Substitutions in a minibinder against a Vibrio YhcH/YjgK/YiaL family protein

The target is a YhcH/YjgK/YiaL family protein from Vibrio, and the sequence shown may be one domain of it. The site spans several beta strands and the loops around them, mixing nonpolar and charged side chains. Structures and binding effects here are all model predictions, and experiments might show something different.

Target sequence: MLSGNINHLDRLSYVDNRIHDYVLKSVALAKENQEDGKFEINGDDVFLILVTAMTEPAVHRKSEIHYNYIDIQLLLKGDEVFGISGYTEAEYLDKEFENDVCFLPEIENEDFVTLHEGDFVIFYPGEAHRPLCSAGDSPQQIRKAIIKIHTRIFR

Starting binder, 83 residues: RFEFEFDGDYELLYSISLSNQGVAAFLFRIEDDDGDYYVVVYVARDDDDPDDLDVYEYEFDDEDDAYELYSDFRDEIYIEYFR

Predicted complex (target, then binder):
Amino acid sequence: MLSGNINHLDRLSYVDNRIHDYVLKSVALAKENQEDGKFEINGDDVFLILVTAMTEPAVHRKSEIHYNYIDIQLLLKGDEVFGISGYTEAEYLDKEFENDVCFLPEIENEDFVTLHEGDFVIFYPGEAHRPLCSAGDSPQQIRKAIIKIHTRIFR
Amino acid sequence: RFEFEFDGDYELLYSISLSNQGVAAFLFRIEDDDGDYYVVVYVARDDDDPDDLDVYEYEFDDEDDAYELYSDFRDEIYIEYFR
């Protein structure tokens, strides 16, 4: 898991130049488009989702993992709380993923992080996260960019 | 963008939408002279005409029953589009 802010995207070059370039392109697309939806950046290997949703109390949300895609969550408007946990046990790798999503019924040692407008977080495959949690008890409408990068581009 | 009309006052409790994909789910509380009731709205593209949107509405007396249906639609949209 790695976090940062839209005002310092150049720091992603210390991580990987391709991740940096795809995030830059995704941010540019997000600024140009008022409508939500899916945008291809590099076929099925890299894509952007612009979404508007209401946050919910954490007890209403499910924790999830991905297998094939790096998951980058970038707040465009509003605040989002994520439940976070370490690497998921190998037994979850035997489960079928539906469109690269596996929901986790129980999470041990869950921490919570708040993303404000312009903040982003990168979740690697197997890192459990609970998105769309509200700060406190007040649901909030947010807009975010979700950037998916398939791990095969690094082979 | 999705716009809805209800008789009486209403409040949006929860939503998820991707307007360019023609998909959304909403949970509304409707204030009526007879008390509050709840409406779940599901929007999807028509199977036979992709330029057309189908809108499904489901009414409930109980918020928890409405939320259960809303959450099923939300999770379906999440899996299909948010991977």

The binder meets the site with its first strand and the following loop, its helix, and its C-terminal tail. Each trial alters the template, the best design so far, which is initially the starting binder. Substituted residues are always the binder's, and the partners they contact are the target's.

Calculations indicate that Arg83 to Asn strongly favors complex formation. Arginine at the binder's C-terminus lies against Phe47 and Asn99 but brings positive charge near the target's Lys38. Asparagine hydrogen bonds to Lys148, rests on Val101, and bonds through its backbone to Lys38 and Asn99. Relief of charge repulsion plausibly helps, though the binder also shifts position. Asn83 enters the template.

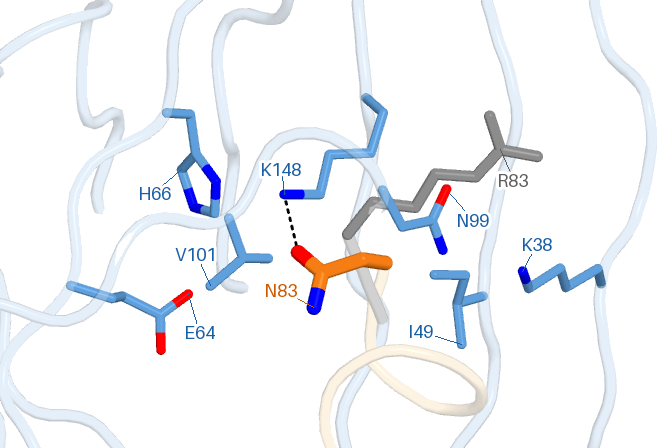
Arg83 to Asn near target Lys38, Asn99 and Lys148, with the old side chain gray, the new one orange and target residues blue. The close-ups each come from a single predicted structure, whose polar contacts are dashed; only those that persist from model to model count as bonds in the text.

Combining Leu18 to Phe, Glu80 to Arg and Phe82 to Arg is likely a large setback. Strand residue 18 moves from Ala53 to Ile49 and Val51, and helix residue 80 loses its backbone bond to Lys38. In the tail, Arg82 gains a salt bridge to Glu64, but gives up phenylalanine's contacts with Val51, Ala53, Leu132 and Lys144 and approaches the like-charged Lys148. Charge may suit this largely nonpolar patch poorly, but the three effects cannot be separated.

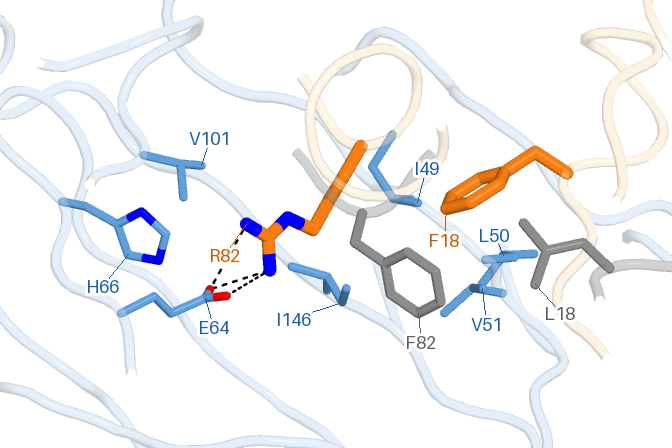
Phe82 to Arg and Leu18 to Phe, with target Ile49, Val51, Glu64 and Ile146.

When Asp75 to Ser, Tyr78 to Ala and Asn83 to Tyr are modeled together, the complex is destabilized. The shortened helix side chains lose steady contact with the target, including Asp75's salt bridge to Lys62 and Tyr78's hydrogen bond to Glu64. Tyr83 leans on Asn99 without asparagine's hydrogen bonds. Any of these losses could contribute.

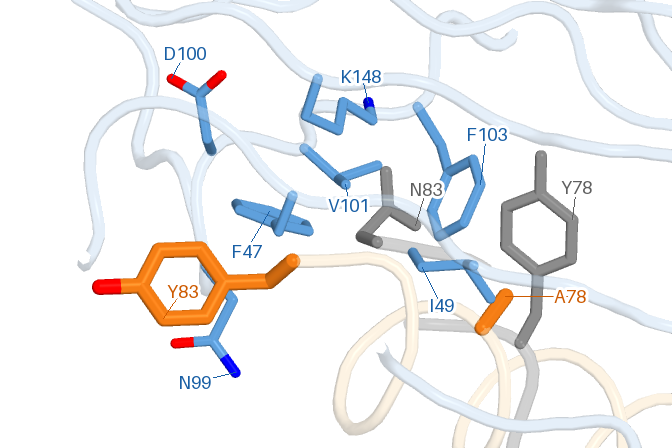
Asn83 to Tyr and Tyr78 to Ala, with target Asn99, Phe103 and Lys148.

The Tyr14 to Ala variant is predicted to perform on par with the template. The strand's tyrosine lies against His60, whereas alanine only grazes Glu56. The binder's Tyr67 picks up contacts with both, which may compensate. The template keeps Tyr14.

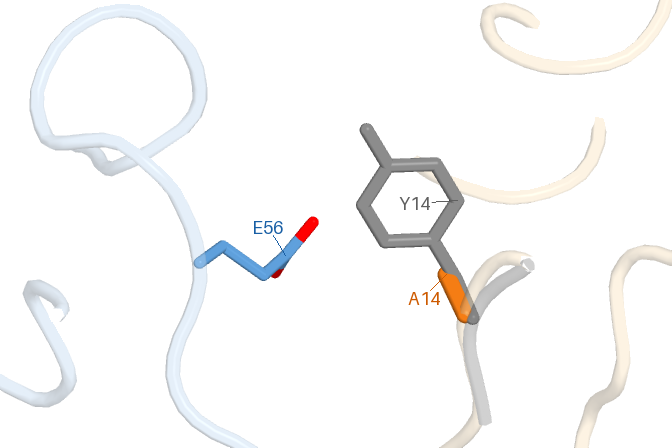
Tyr14 to Ala near target Glu56, with the old binder superimposed on the new pose.

The predicted effect of Tyr78 to Phe on binding is negative. Tyrosine hydrogen bonds to Glu64 and nestles against Phe103, Pro131 and Leu132. Without the hydroxyl, the pose shifts and the ring keeps only Leu132, suggesting that the hydrogen bond helps seat it.

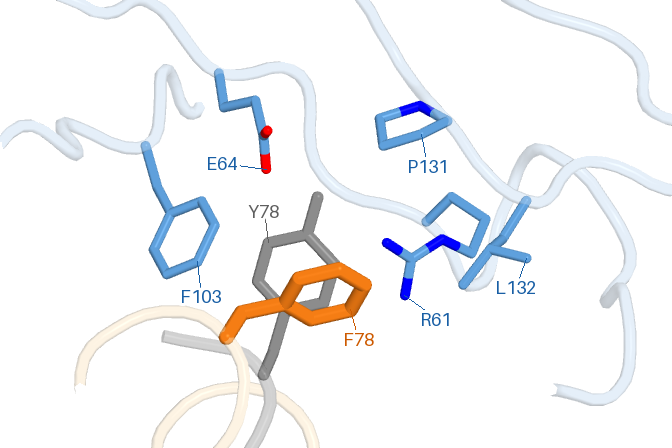
Tyr78 to Phe, with target Glu64, Phe103, Pro131 and Leu132.

In the calculations, Ala24 to Gly, Asp46 to Ser and Asn83 to Arg together strongly disfavor complex formation. Positions 24 and 46, in the second strand and a loop, have no lasting target contact before or after. Arg83 again sits near Lys38, echoing the starting binder's charge conflict, though the other substitutions could affect the fold.

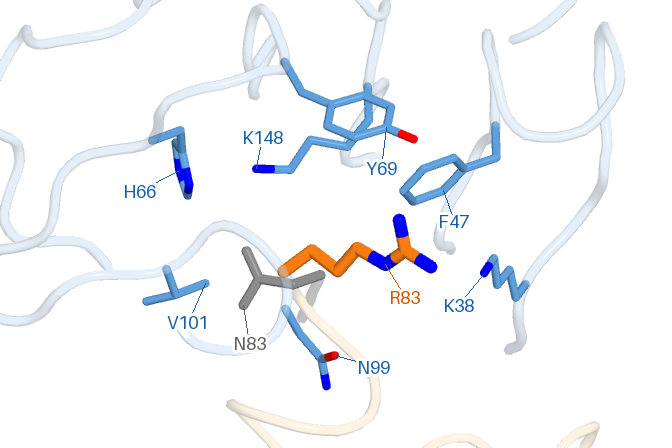
Asn83 to Arg, with target Lys38, Phe47, Asn99 and Lys148.

Ile79 to Pro is likely a major setback. Isoleucine rests against Glu98 and Phe103 and bonds through its backbone to Asn99. Proline holds none of these contacts and the binder shifts. Lacking an amide hydrogen, it may also distort the end of the helix.

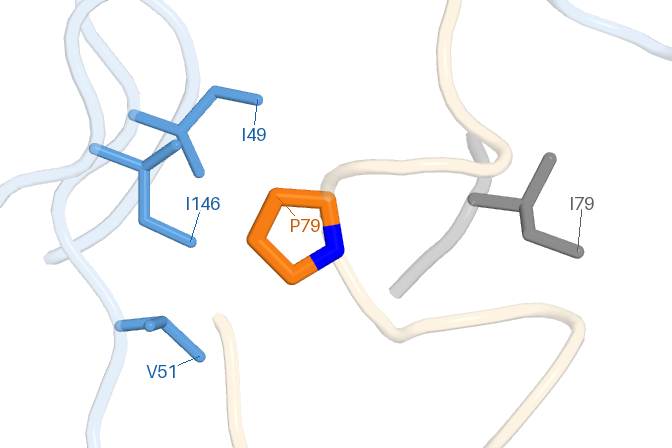
Ile79 to Pro, with target Ile49, Val51 and Ile146 and the old binder superimposed on the new pose.

Modeling Phe82 to His destabilizes the complex. The ring leaves the patch around Val51, Leu132 and Ile146 for Asn99, Val101 and Lys148. As with arginine here, a more polar side chain seems a poorer match for that patch.

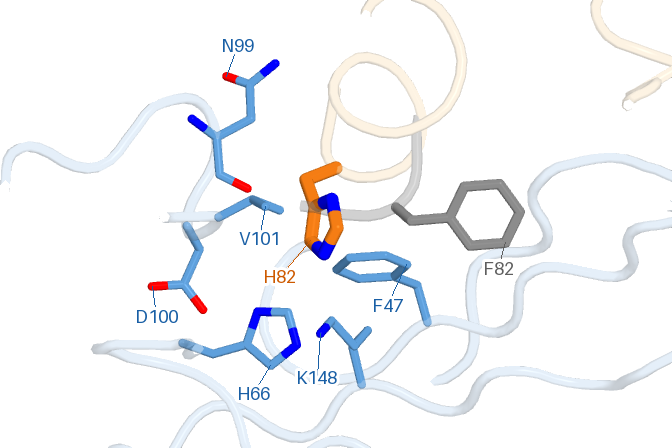
Phe82 to His, with target Asn99, Val101 and Lys148 and the old binder superimposed on the new pose.

Against the target, the Asn20 to Gly variant is predicted to outperform the template. In the loop after the first strand, asparagine's hydrogen bond to Asp36 gives way to one between the two backbones. Glycine's flexibility may ease this pairing, and the binder's Leu12 and Tyr14 also gain contacts with Met54 and Pro139, respectively. Gly20 is carried forward.

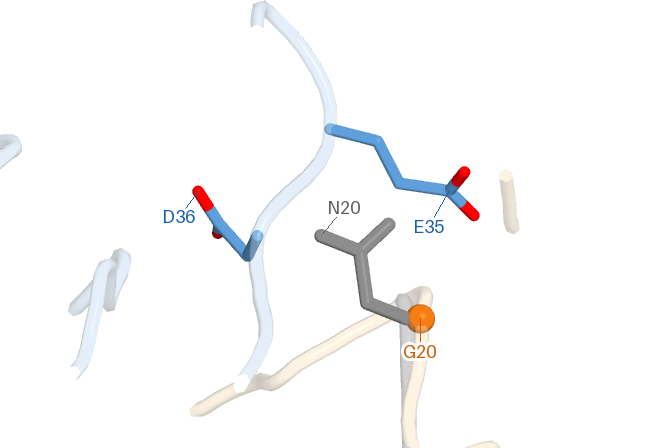
Asn20 to Gly, with target Glu35 and Asp36.

The computed effect of Tyr14 to Ile, Tyr70 to Met and Arg74 to Ile together is strongly negative. In the template, Tyr14 contacts Glu56 and Pro139, while on the helix Tyr70 brushes Glu56 and Arg74 forms a salt bridge with it. The variant cannot be placed reliably on the target, so its contacts are unknown. Surrounding an acid with aliphatic groups is one possible cause.

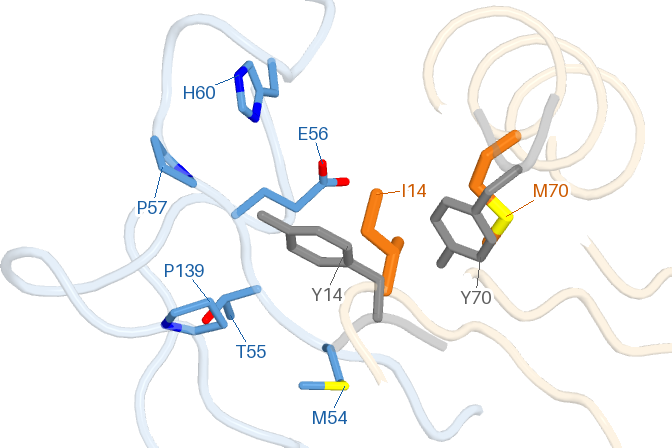
Tyr14 to Ile and Tyr70 to Met, with target Glu56, His60 and Pro139.

Calculations indicate that Leu18 to Phe, Ser19 to Arg and Tyr78 to Arg jointly disfavor binding by a wide margin. Phe18 spreads from Val51 onto Gly37, Ile49 and Leu50, and loop residue 19 still only skims Glu35 and Asp36. Arg78 forms a salt bridge with Glu64 but loses the ring's contacts with Phe103 and Leu132 and nears Lys148. That trade may be costly, although it is not tested alone.

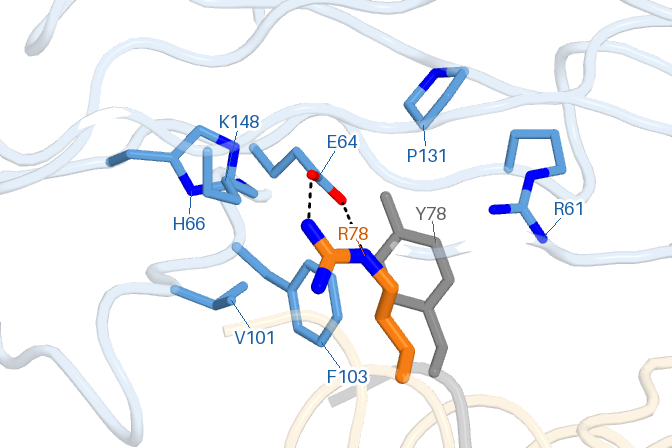
Tyr78 to Arg, with target Glu64, Phe103 and Lys148.

The set Leu13 to Met, Ser15 to Ile and Gln21 to Met is likely an improvement. Strand residue 13 remains marginal, near Met54. Ile15 keeps serine's backbone pairing with Met54 and extends its side-chain contacts to Thr52 and Gln141. In the loop, Met21 settles against Gly37 and Lys38, which glutamine hardly reaches. Added nonpolar contact may explain the shared gain, and all three join the template.

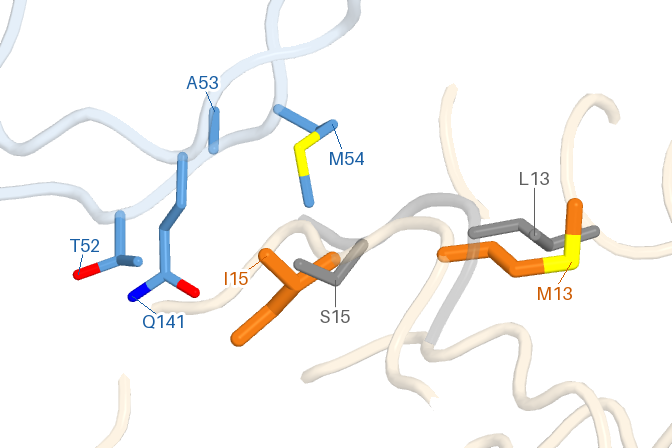
Ser15 to Ile and Leu13 to Met, with target Thr52, Met54 and Gln141.

When Leu18 to Ile is modeled, the complex is essentially unaffected. Both isomers cover Gly37 and Val51. Isoleucine adds Asp36, while the binder's Met21 loses Gly37, apparently an even exchange. Leu18 stays.

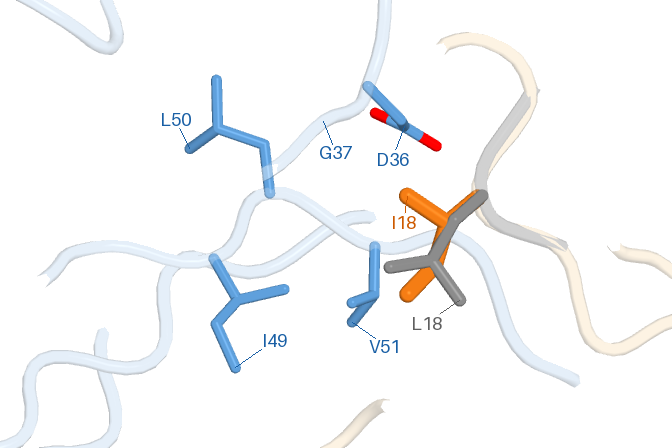
Leu18 to Ile, with target Asp36, Gly37 and Val51.

The Arg74 to Leu variant is predicted to perform far worse than the template. Leucine removes a like-charge approach to Arg61, but also the salt bridge to Glu56, and makes little contact with either. The binder's Tyr67 and Tyr78 lose contacts too. The bridge seems to outweigh the repulsion and may position the helix, consistent with the earlier variant containing Ile74.

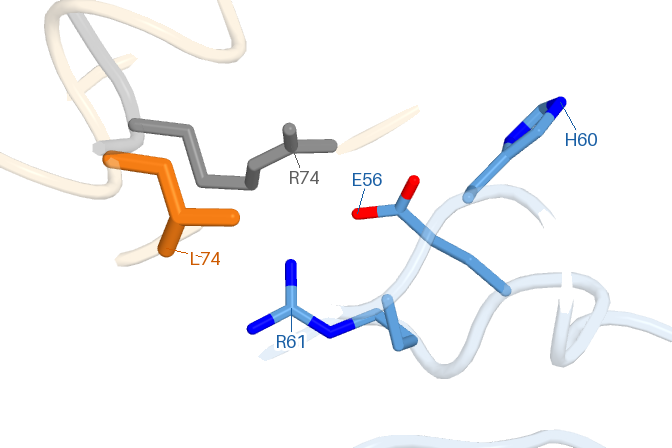
Arg74 to Leu, with target Glu56, His60 and Arg61.

Together, Arg1 to Lys, Ser17 to Val and Tyr81 to Met have a strongly negative predicted effect on binding. N-terminal residue 1 has no stable contact in either form, and Val17 preserves the strand's backbone bond to Thr52. On the helix, Met81 engages Ile49 and Val51, where tyrosine only brushes Ile49. The binder's Ile15, Leu18 and Met21 lose some packing while Phe82 gains some, so the contacts do not clearly explain the drop.

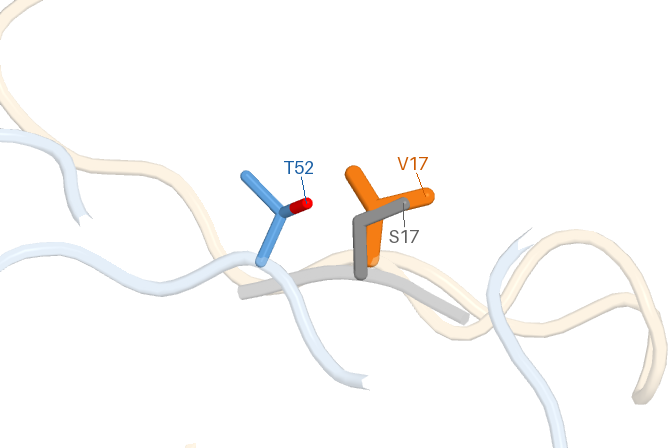
Ser17 to Val, with target Thr52.

By calculation, Ile15 to Asn disfavors complex formation. Asparagine retains the backbone pairing with Met54 and adds a hydrogen bond to Gln141, but loses isoleucine's packing against Thr52, Met54 and Gln141. Nonpolar coverage appears to be worth more here than that bond.

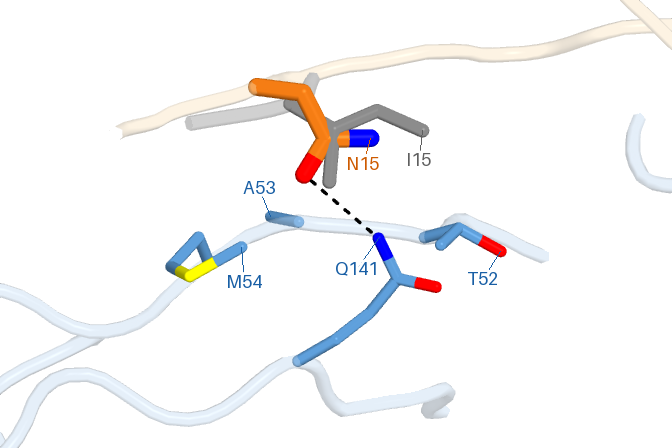
Ile15 to Asn, with target Thr52, Met54 and Gln141.

The best design carries Leu13 to Met, Ser15 to Ile, Asn20 to Gly, Gln21 to Met and Arg83 to Asn. It is predicted to bind far better than the starting binder, and its interface is modeled with confidence.

Final binder: RFEFEFDGDYELMYIISLSGMGVAAFLFRIEDDDGDYYVVVYVARDDDDPDDLDVYEYEFDDEDDAYELYSDFRDEIYIEYFN

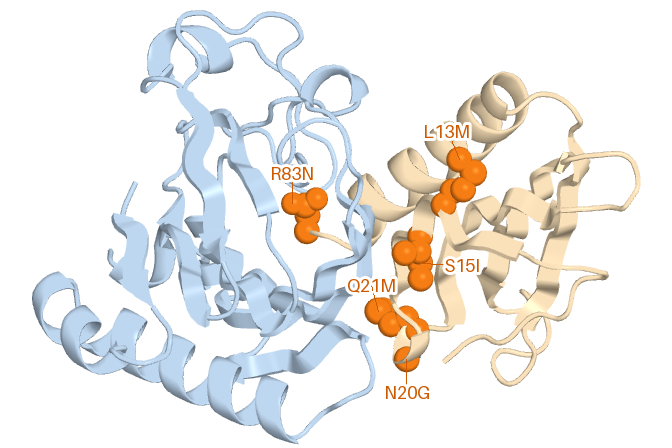
The whole final complex, with the target pale blue, the binder pale orange and the side chains that differ from the start as orange spheres.

For this target, the predictions favor a binder strand that pairs with the backbone of Thr52 and Met54, with a nonpolar side chain such as isoleucine at binder position 15 and leucine or isoleucine at 18. In the next loop they favor Gly20, backbone-bonded to the target's Asp36. On the helix, they favor Arg74 opposite Glu56, Tyr78 with its hydroxyl on Glu64, and Ile79 against Glu98 and Phe103. In the tail, they favor Phe82 on Val51 and Ile146, and a neutral hydrogen-bonding Asn83 beside Lys148. Binder position 14 appears more tolerant, and Asp75 and Met21 are supported only by grouped trials. The predictions argue against positive charge near the target's Lys38 and probably Lys148, proline at binder position 79, an aliphatic residue at 74, and trading the packing at 15, 78 or 82 for a more polar side chain.